The nanobody covered a surface made mostly of loops on its target, a thioesterase from Hyphomicrobiales. Each change in binding described here was a prediction, as was each structure; nothing was measured.

Target: MSKHPEPVVTAEELEDYIVREFSQAFRDGKVYHIEDLGPGFLTLRLDTNHTHLRPGGTVSGPTLFTLADLAAYYAIMAHIGLKGLSVTTSIHLDFMRKAAPGPLYATCTLLKLGKRLVVTSVAIKDAEDDLIAHGSLTYSIPPR

Starting nanobody: EVQLVESGGGLVQAGGSLRLSCVASGITVSSSTLAWYRQPPGNERDWVATITRRNIYYADSVKGRFTVSRDNAKNTLYLQMNSLEPEDTATYYCWDFSSEIWGQGTLVTVSS

Predicted starting complex, target first:
Amino acid sequence: MSKHPEPVVTAEELEDYIVREFSQAFRDGKVYHIEDLGPGFLTLRLDTNHTHLRPGGTVSGPTLFTLADLAAYYAIMAHIGLKGLSVTTSIHLDFMRKAAPGPLYATCTLLKLGKRLVVTSVAIKDAEDDLIAHGSLTYSIPPR
Amino acid sequence: EVQLVESGGGLVQAGGSLRLSCVASGITVSSSTLAWYRQPPGNERDWVATITRRNIYYADSVKGRFTVSRDNAKNTLYLQMNSLEPEDTATYYCWDFSSEIWGQGTLVTVSS
């Protein structure tokens, strides 16, 4: 059997839902964009601005955590349906390289899509394809 | 070891143009990731643009008006600023990603 579930919504449907249901997340502009969506994965692009940076000029750790968390959240909804009820239960993220301002790409891969537990892997890369951060994220999802 | 020296700032009327230079030593501009930042009076530093070996990225506020370029022979990074607005008034800084070193800055004042 395939270990790659098919998306149940299009990227456009998911983005429309997110904008509608989470409009306060875009108070500083729409900076998150779905770059790619396919079986068992989603790539989320962040277009960084000044709110995402450390005083030293590089992208902050909290920004990378948020990007990873959102990439997994989007990936899960793309594969189980537009229900905004998934809850993060753990995040482990290793920071491997600093990142300059510019676009960042978080690819979330669904490792286990169970009835109540989702296990994911997230890799964040910059526009030069250098690995910035990598980790695992787990989510509790509502019964379907 | 890494030094960045900005120049070209000054007073300009709104709608005008100005080119800033950043002369680098201790790094090679053509193979470095560099950025321009600006600090408006009384405010935090704000990102303007990043140039990598392959690509250039701009903040939304400057897209279409500002252009980054470099001259490898002079080891110099440029910021061409067109259609300047009073909101562009700031001290402009060149920044090296690898060393996280800042230049001293050059003041740009845009009058109405």

Numbering runs sequentially along each chain, with no antibody scheme applied. The binder's framework and CDR3 lay against the target's H50–T58 stretch, CDR3 also followed target K98–P101, and CDR2 reached from target P101 toward the acidic D126–D130 loop. Each round edited the baseline, meaning the best design so far, and was compared with it.

## Round 1: F97M+E100D

In CDR3, F97 packed against target T58, K98, A99 and A100 and made a backbone hydrogen bond to K98, while E100 formed salt bridges with target R54 and K98. The pair of edits was predicted to impair binding severely, and no reliable pose emerged. Losing the flat ring or shortening the acid's reach could each have been responsible.

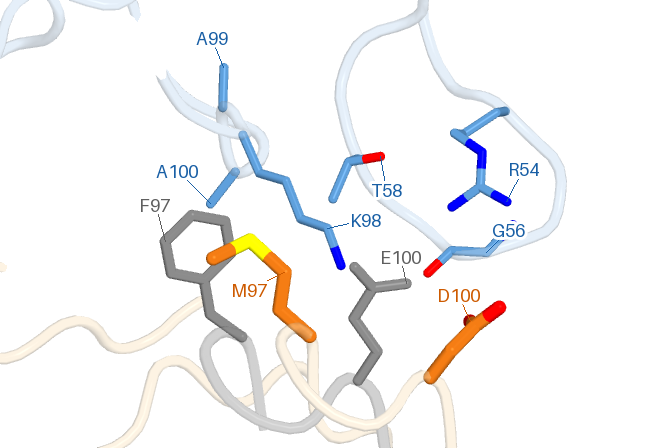
F97M+E100D near target R54, T58 and K98–A100, with old side chains gray, new ones orange and target residues blue. The close-ups each come from a single predicted structure, whose polar contacts are dashed; the text counts only contacts that most of the models share.

## Round 2: W95H

W95, also in CDR3, hydrogen-bonded to the backbone of target G56 and packed on target G57, T58 and P101. Histidine here was predicted to be strongly deleterious. The complex could not be modelled with confidence, perhaps because a small, polar ring cannot bridge two target loops as the indole did.

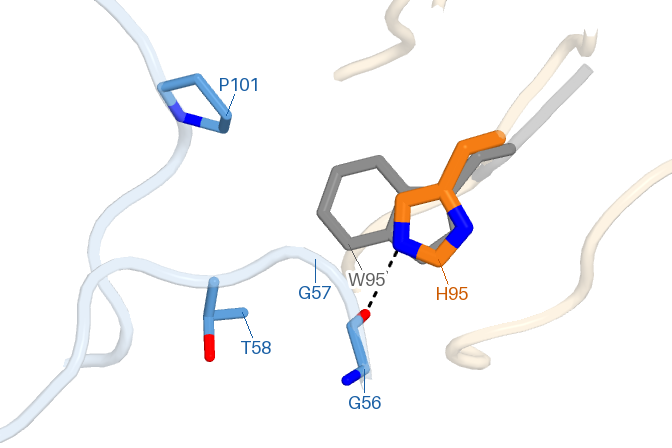
W95H with target G56, G57, T58 and P101.

## Round 3: R54G+E100D

The binder's own R54, in CDR2, paired with target E128, and its E100 paired with target R54 and K98. Predicted binding fell sharply, with no dependable pose. E100D had now appeared in two large losses, which made it a suspect, but it was never tried alone.

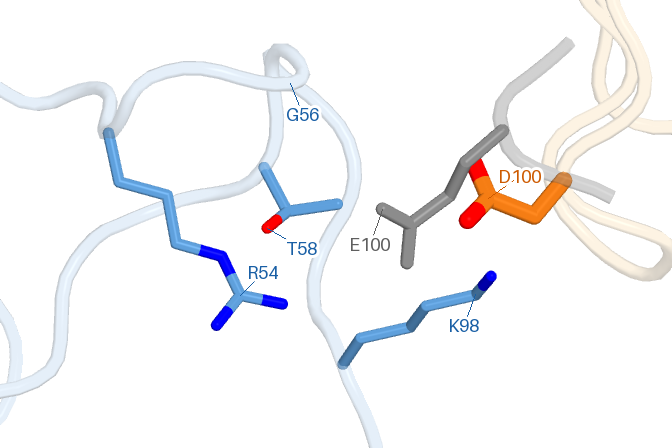
E100D beside target R54, G56, T58 and K98.

## Round 4: T52K+Y57R

In CDR2, T52 hydrogen-bonded to and packed on target E128, and Y57 rested on target G102, P103 and A127. Together the edits were predicted to improve binding, and both entered the baseline.

K52 formed salt bridges with target D126 and D130 while still packing on E128. R57 paired with target E128 and touched P103. Nearby, binder R53 gained a salt bridge to target D130, while binder R54 lost its own to E128. Added positive charge probably suited this acidic loop, though the two contributions could not be separated.

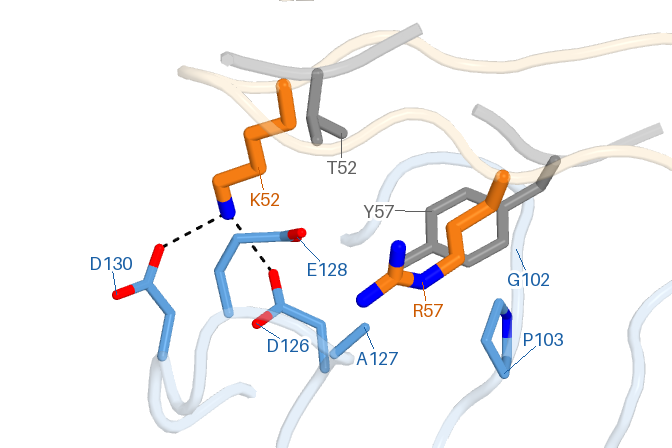
T52K+Y57R with target G102, P103, D126–E128 and D130.

## Round 5: T33I+K52H

T33 in CDR1 only grazed target A100, whereas K52 held target D126 and D130. The prediction was a heavy loss of binding, and the pose became uncertain. Histidine is shorter than lysine and mostly uncharged at neutral pH, so it would struggle to keep those salt bridges, but T33I may also have contributed.

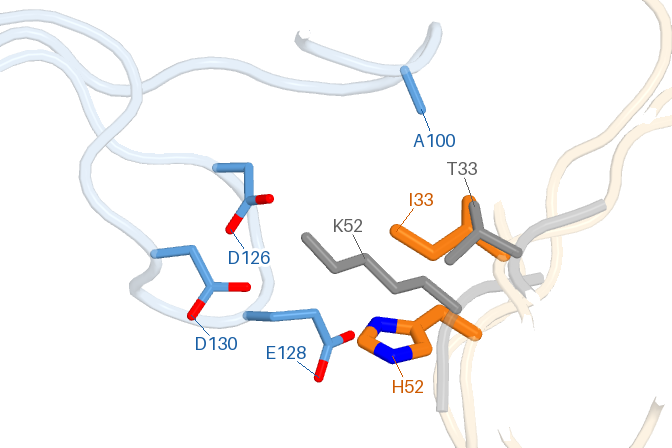
T33I+K52H near target A100, D126, E128 and D130.

## Round 6: S98A

S98 in CDR3 made a backbone hydrogen bond to target K98. Alanine was predicted to be neutral, so the baseline kept serine. The bond survived, as expected for a contact that does not use the hydroxyl.

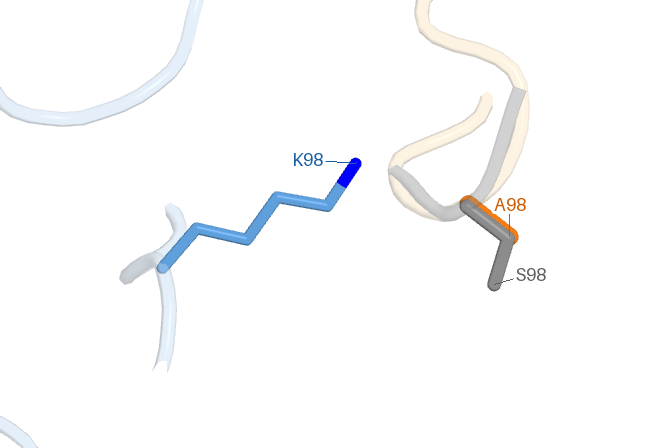
S98A next to target K98.

## Round 7: S99N

The neighboring CDR3 residue, S99, had no persistent contact with the target. The edit was predicted to impair binding. Asparagine made no steady contact either, so the contacts did not explain the loss; an effect on loop shape was one possibility.

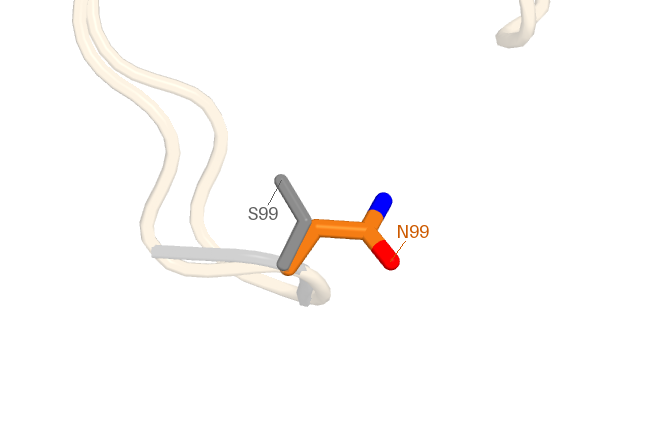
S99N, with no target residue close enough to be drawn.

## Round 8: T50L

T50 in CDR2 hydrogen-bonded to the backbone of target P101. Leucine was predicted to improve binding greatly and was carried forward.

L50 gave up that bond and packed on target A100 and P101, whose small nonpolar side chains suit an aliphatic partner. Elsewhere, binder D46 gained packing on target N49, and binder W47 and R53 gained hydrogen bonds to the backbones of target T48 and E128, respectively. Leucine seemed to help the wider interface settle.

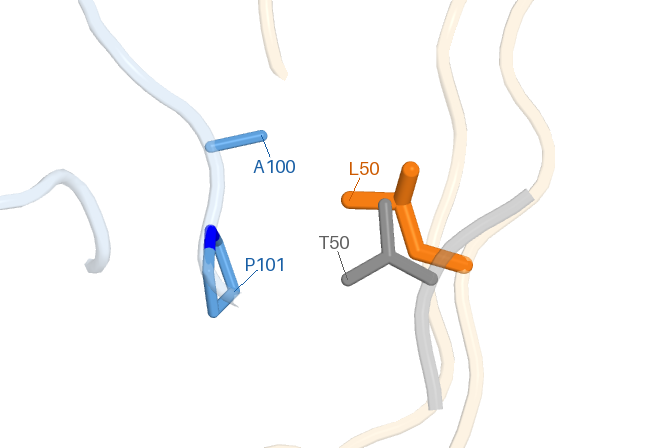
T50L against target A100 and P101.

## Round 9: E100W

E100 still formed CDR3's salt bridges to target R54 and K98. On its own, tryptophan was predicted to be highly deleterious, and it left no credible pose. Replacing an acid with a bulky, neutral ring between two positive side chains probably cost both charge pairing and fit.

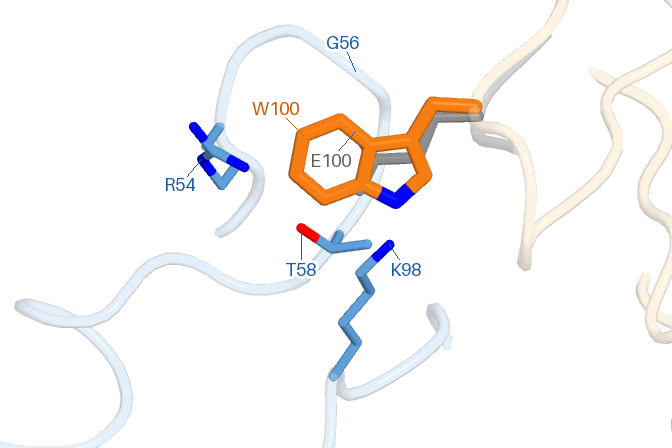
E100W with target R54, G56, T58 and K98.

## Round 10: S98K

Binder S98 met target K98 through a backbone hydrogen bond. Lysine left predicted binding essentially unchanged and was not adopted. The bond persisted, as it had with alanine, suggesting that the side chain mattered little here.

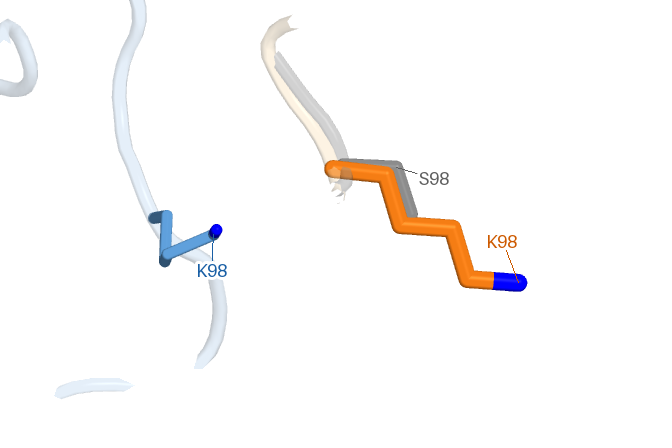
S98K alongside target K98.

## Round 11: L50F

L50 in CDR2 sat against target A100 and P101. Enlarging it to phenylalanine was predicted to impair binding badly. F50 touched the same two residues, but the contacts that binder D46, W47 and R53 had gained in round 8 disappeared. The larger, rigid ring may have kept the surrounding surfaces from seating closely.

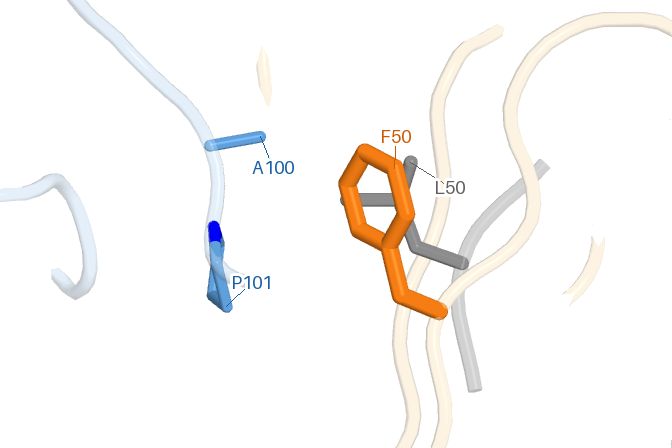
L50F facing target A100 and P101.

## Round 12: L50F+R57Y

L50 packed on target A100 and P101. In this baseline, its CDR2 neighbor R57 hydrogen-bonded to the backbones of those residues and formed salt bridges with target D126 and E128. The combination was predicted to be strongly deleterious.

F50 shifted onto target P101 and G102, while Y57 packed on target A127 and E128 and hydrogen-bonded to E128. Since L50F alone had caused a large predicted loss, it was the likelier cause.

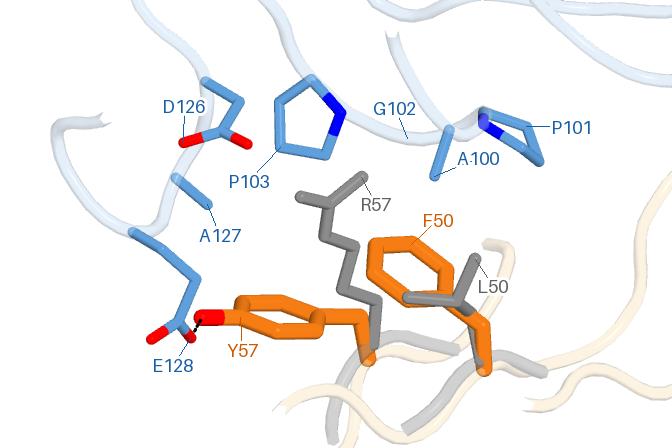
L50F+R57Y with target A100–P103 and D126–E128.

## Round 13: L50T+F97H

L50 and F97 shared target A100, with L50 also touching target P101 and F97 covering target T58, K98 and A99. A large drop in binding was predicted.

T50 regained its bond to the target P101 backbone. H97 hydrogen-bonded to the backbone of target K98 and packed on K98 and A100, but no longer on T58 or A99. Framework contacts to target T48, N49 and H50 were lost too. Undoing round 8 might have been enough by itself, so the cost of histidine remained unclear.

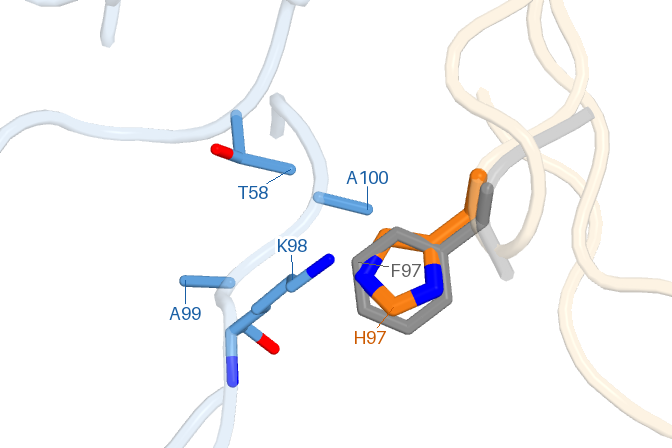
F97H near target T58 and K98–A100.

## Round 14: R57Y

R57 linked the target's A100–P101 backbone to its D126 and E128. Restoring tyrosine alone was predicted to be neutral, and arginine stayed in the baseline.

Y57 packed on target A127 and E128 and hydrogen-bonded to E128, while binder R53 picked up a salt bridge to E128, possibly compensating for the missing charge. This supported L50F as the problem in round 12. It also hinted that K52 mattered more in round 4, although position 50 had changed since then.

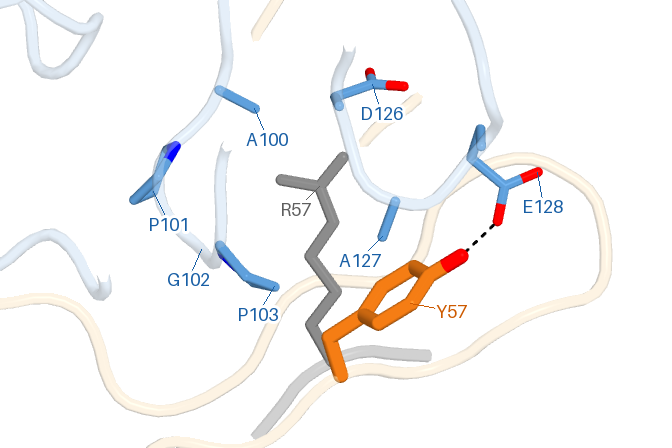
R57Y with target A100–P103 and D126–E128.

## Round 15: R53Y+W95Y

R53 in CDR2 bonded to the backbone of target E128 and paired with D130. W95 in CDR3 contacted target G56–T58 and P101. These edits were predicted to impair binding drastically, and no trustworthy pose was found. Either the lost charge or the smaller ring could have been responsible, the latter in keeping with W95H.

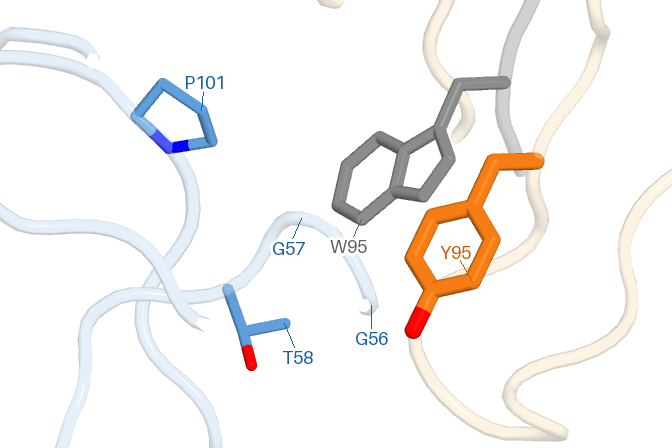
W95Y beside target G56, G57, T58 and P101.

## Round 16: L50V+K52L

Within CDR2, L50 covered target A100 and P101, and K52 paired with target D126 and D130. The double edit was predicted to be severely deleterious, with no convincing pose. Valine has less reach than leucine, and leucine cannot form lysine's salt bridges, but neither edit was isolated.

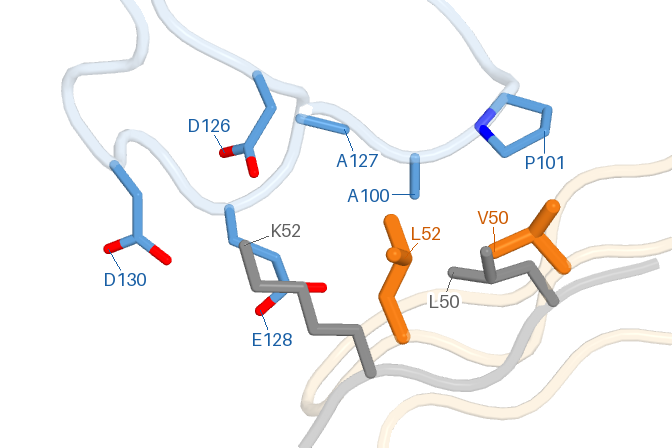
L50V+K52L near target A100, P101, D126–E128 and D130.

## What the predictions favored

The best design was the round 8 baseline, carrying T50L+T52K+Y57R. It had a confidently modelled interface and was predicted to bind far better than the start.

Final nanobody: EVQLVESGGGLVQAGGSLRLSCVASGITVSSSTLAWYRQPPGNERDWVALIKRRNIRYADSVKGRFTVSRDNAKNTLYLQMNSLEPEDTATYYCWDFSSEIWGQGTLVTVSS

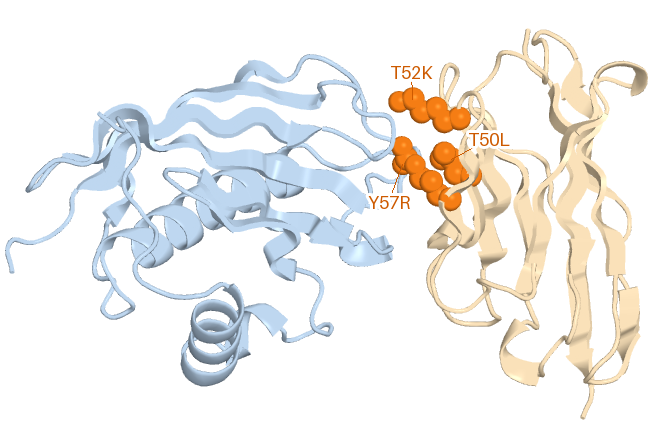
The whole final complex, with the target pale blue, the binder pale orange and side chains that differ from the start as orange spheres.

The predictions favored a nonpolar center with complementary charges on either side. Against target A100 and P101, binder position 50 did best with leucine, well ahead of polar threonine or bulky phenylalanine. They favored keeping W95 across target G56–T58 and P101 and, less certainly, F97 along target K98–A100, since F97 was only changed alongside other edits. Framework Y37, D46 and W47 supplied further contacts but were never varied.

For the target's acidic D126–D130 loop, the predictions favored a positive CDR2 with K52 and R53, though neither was tested singly, while position 57 accepted arginine or tyrosine. For target R54 and K98, they favored glutamate at binder position 100. Binder position 98 tolerated serine, alanine or lysine. The clearest edits to avoid were phenylalanine at 50, histidine at 95 and tryptophan at 100, with a smaller predicted penalty for asparagine at 99.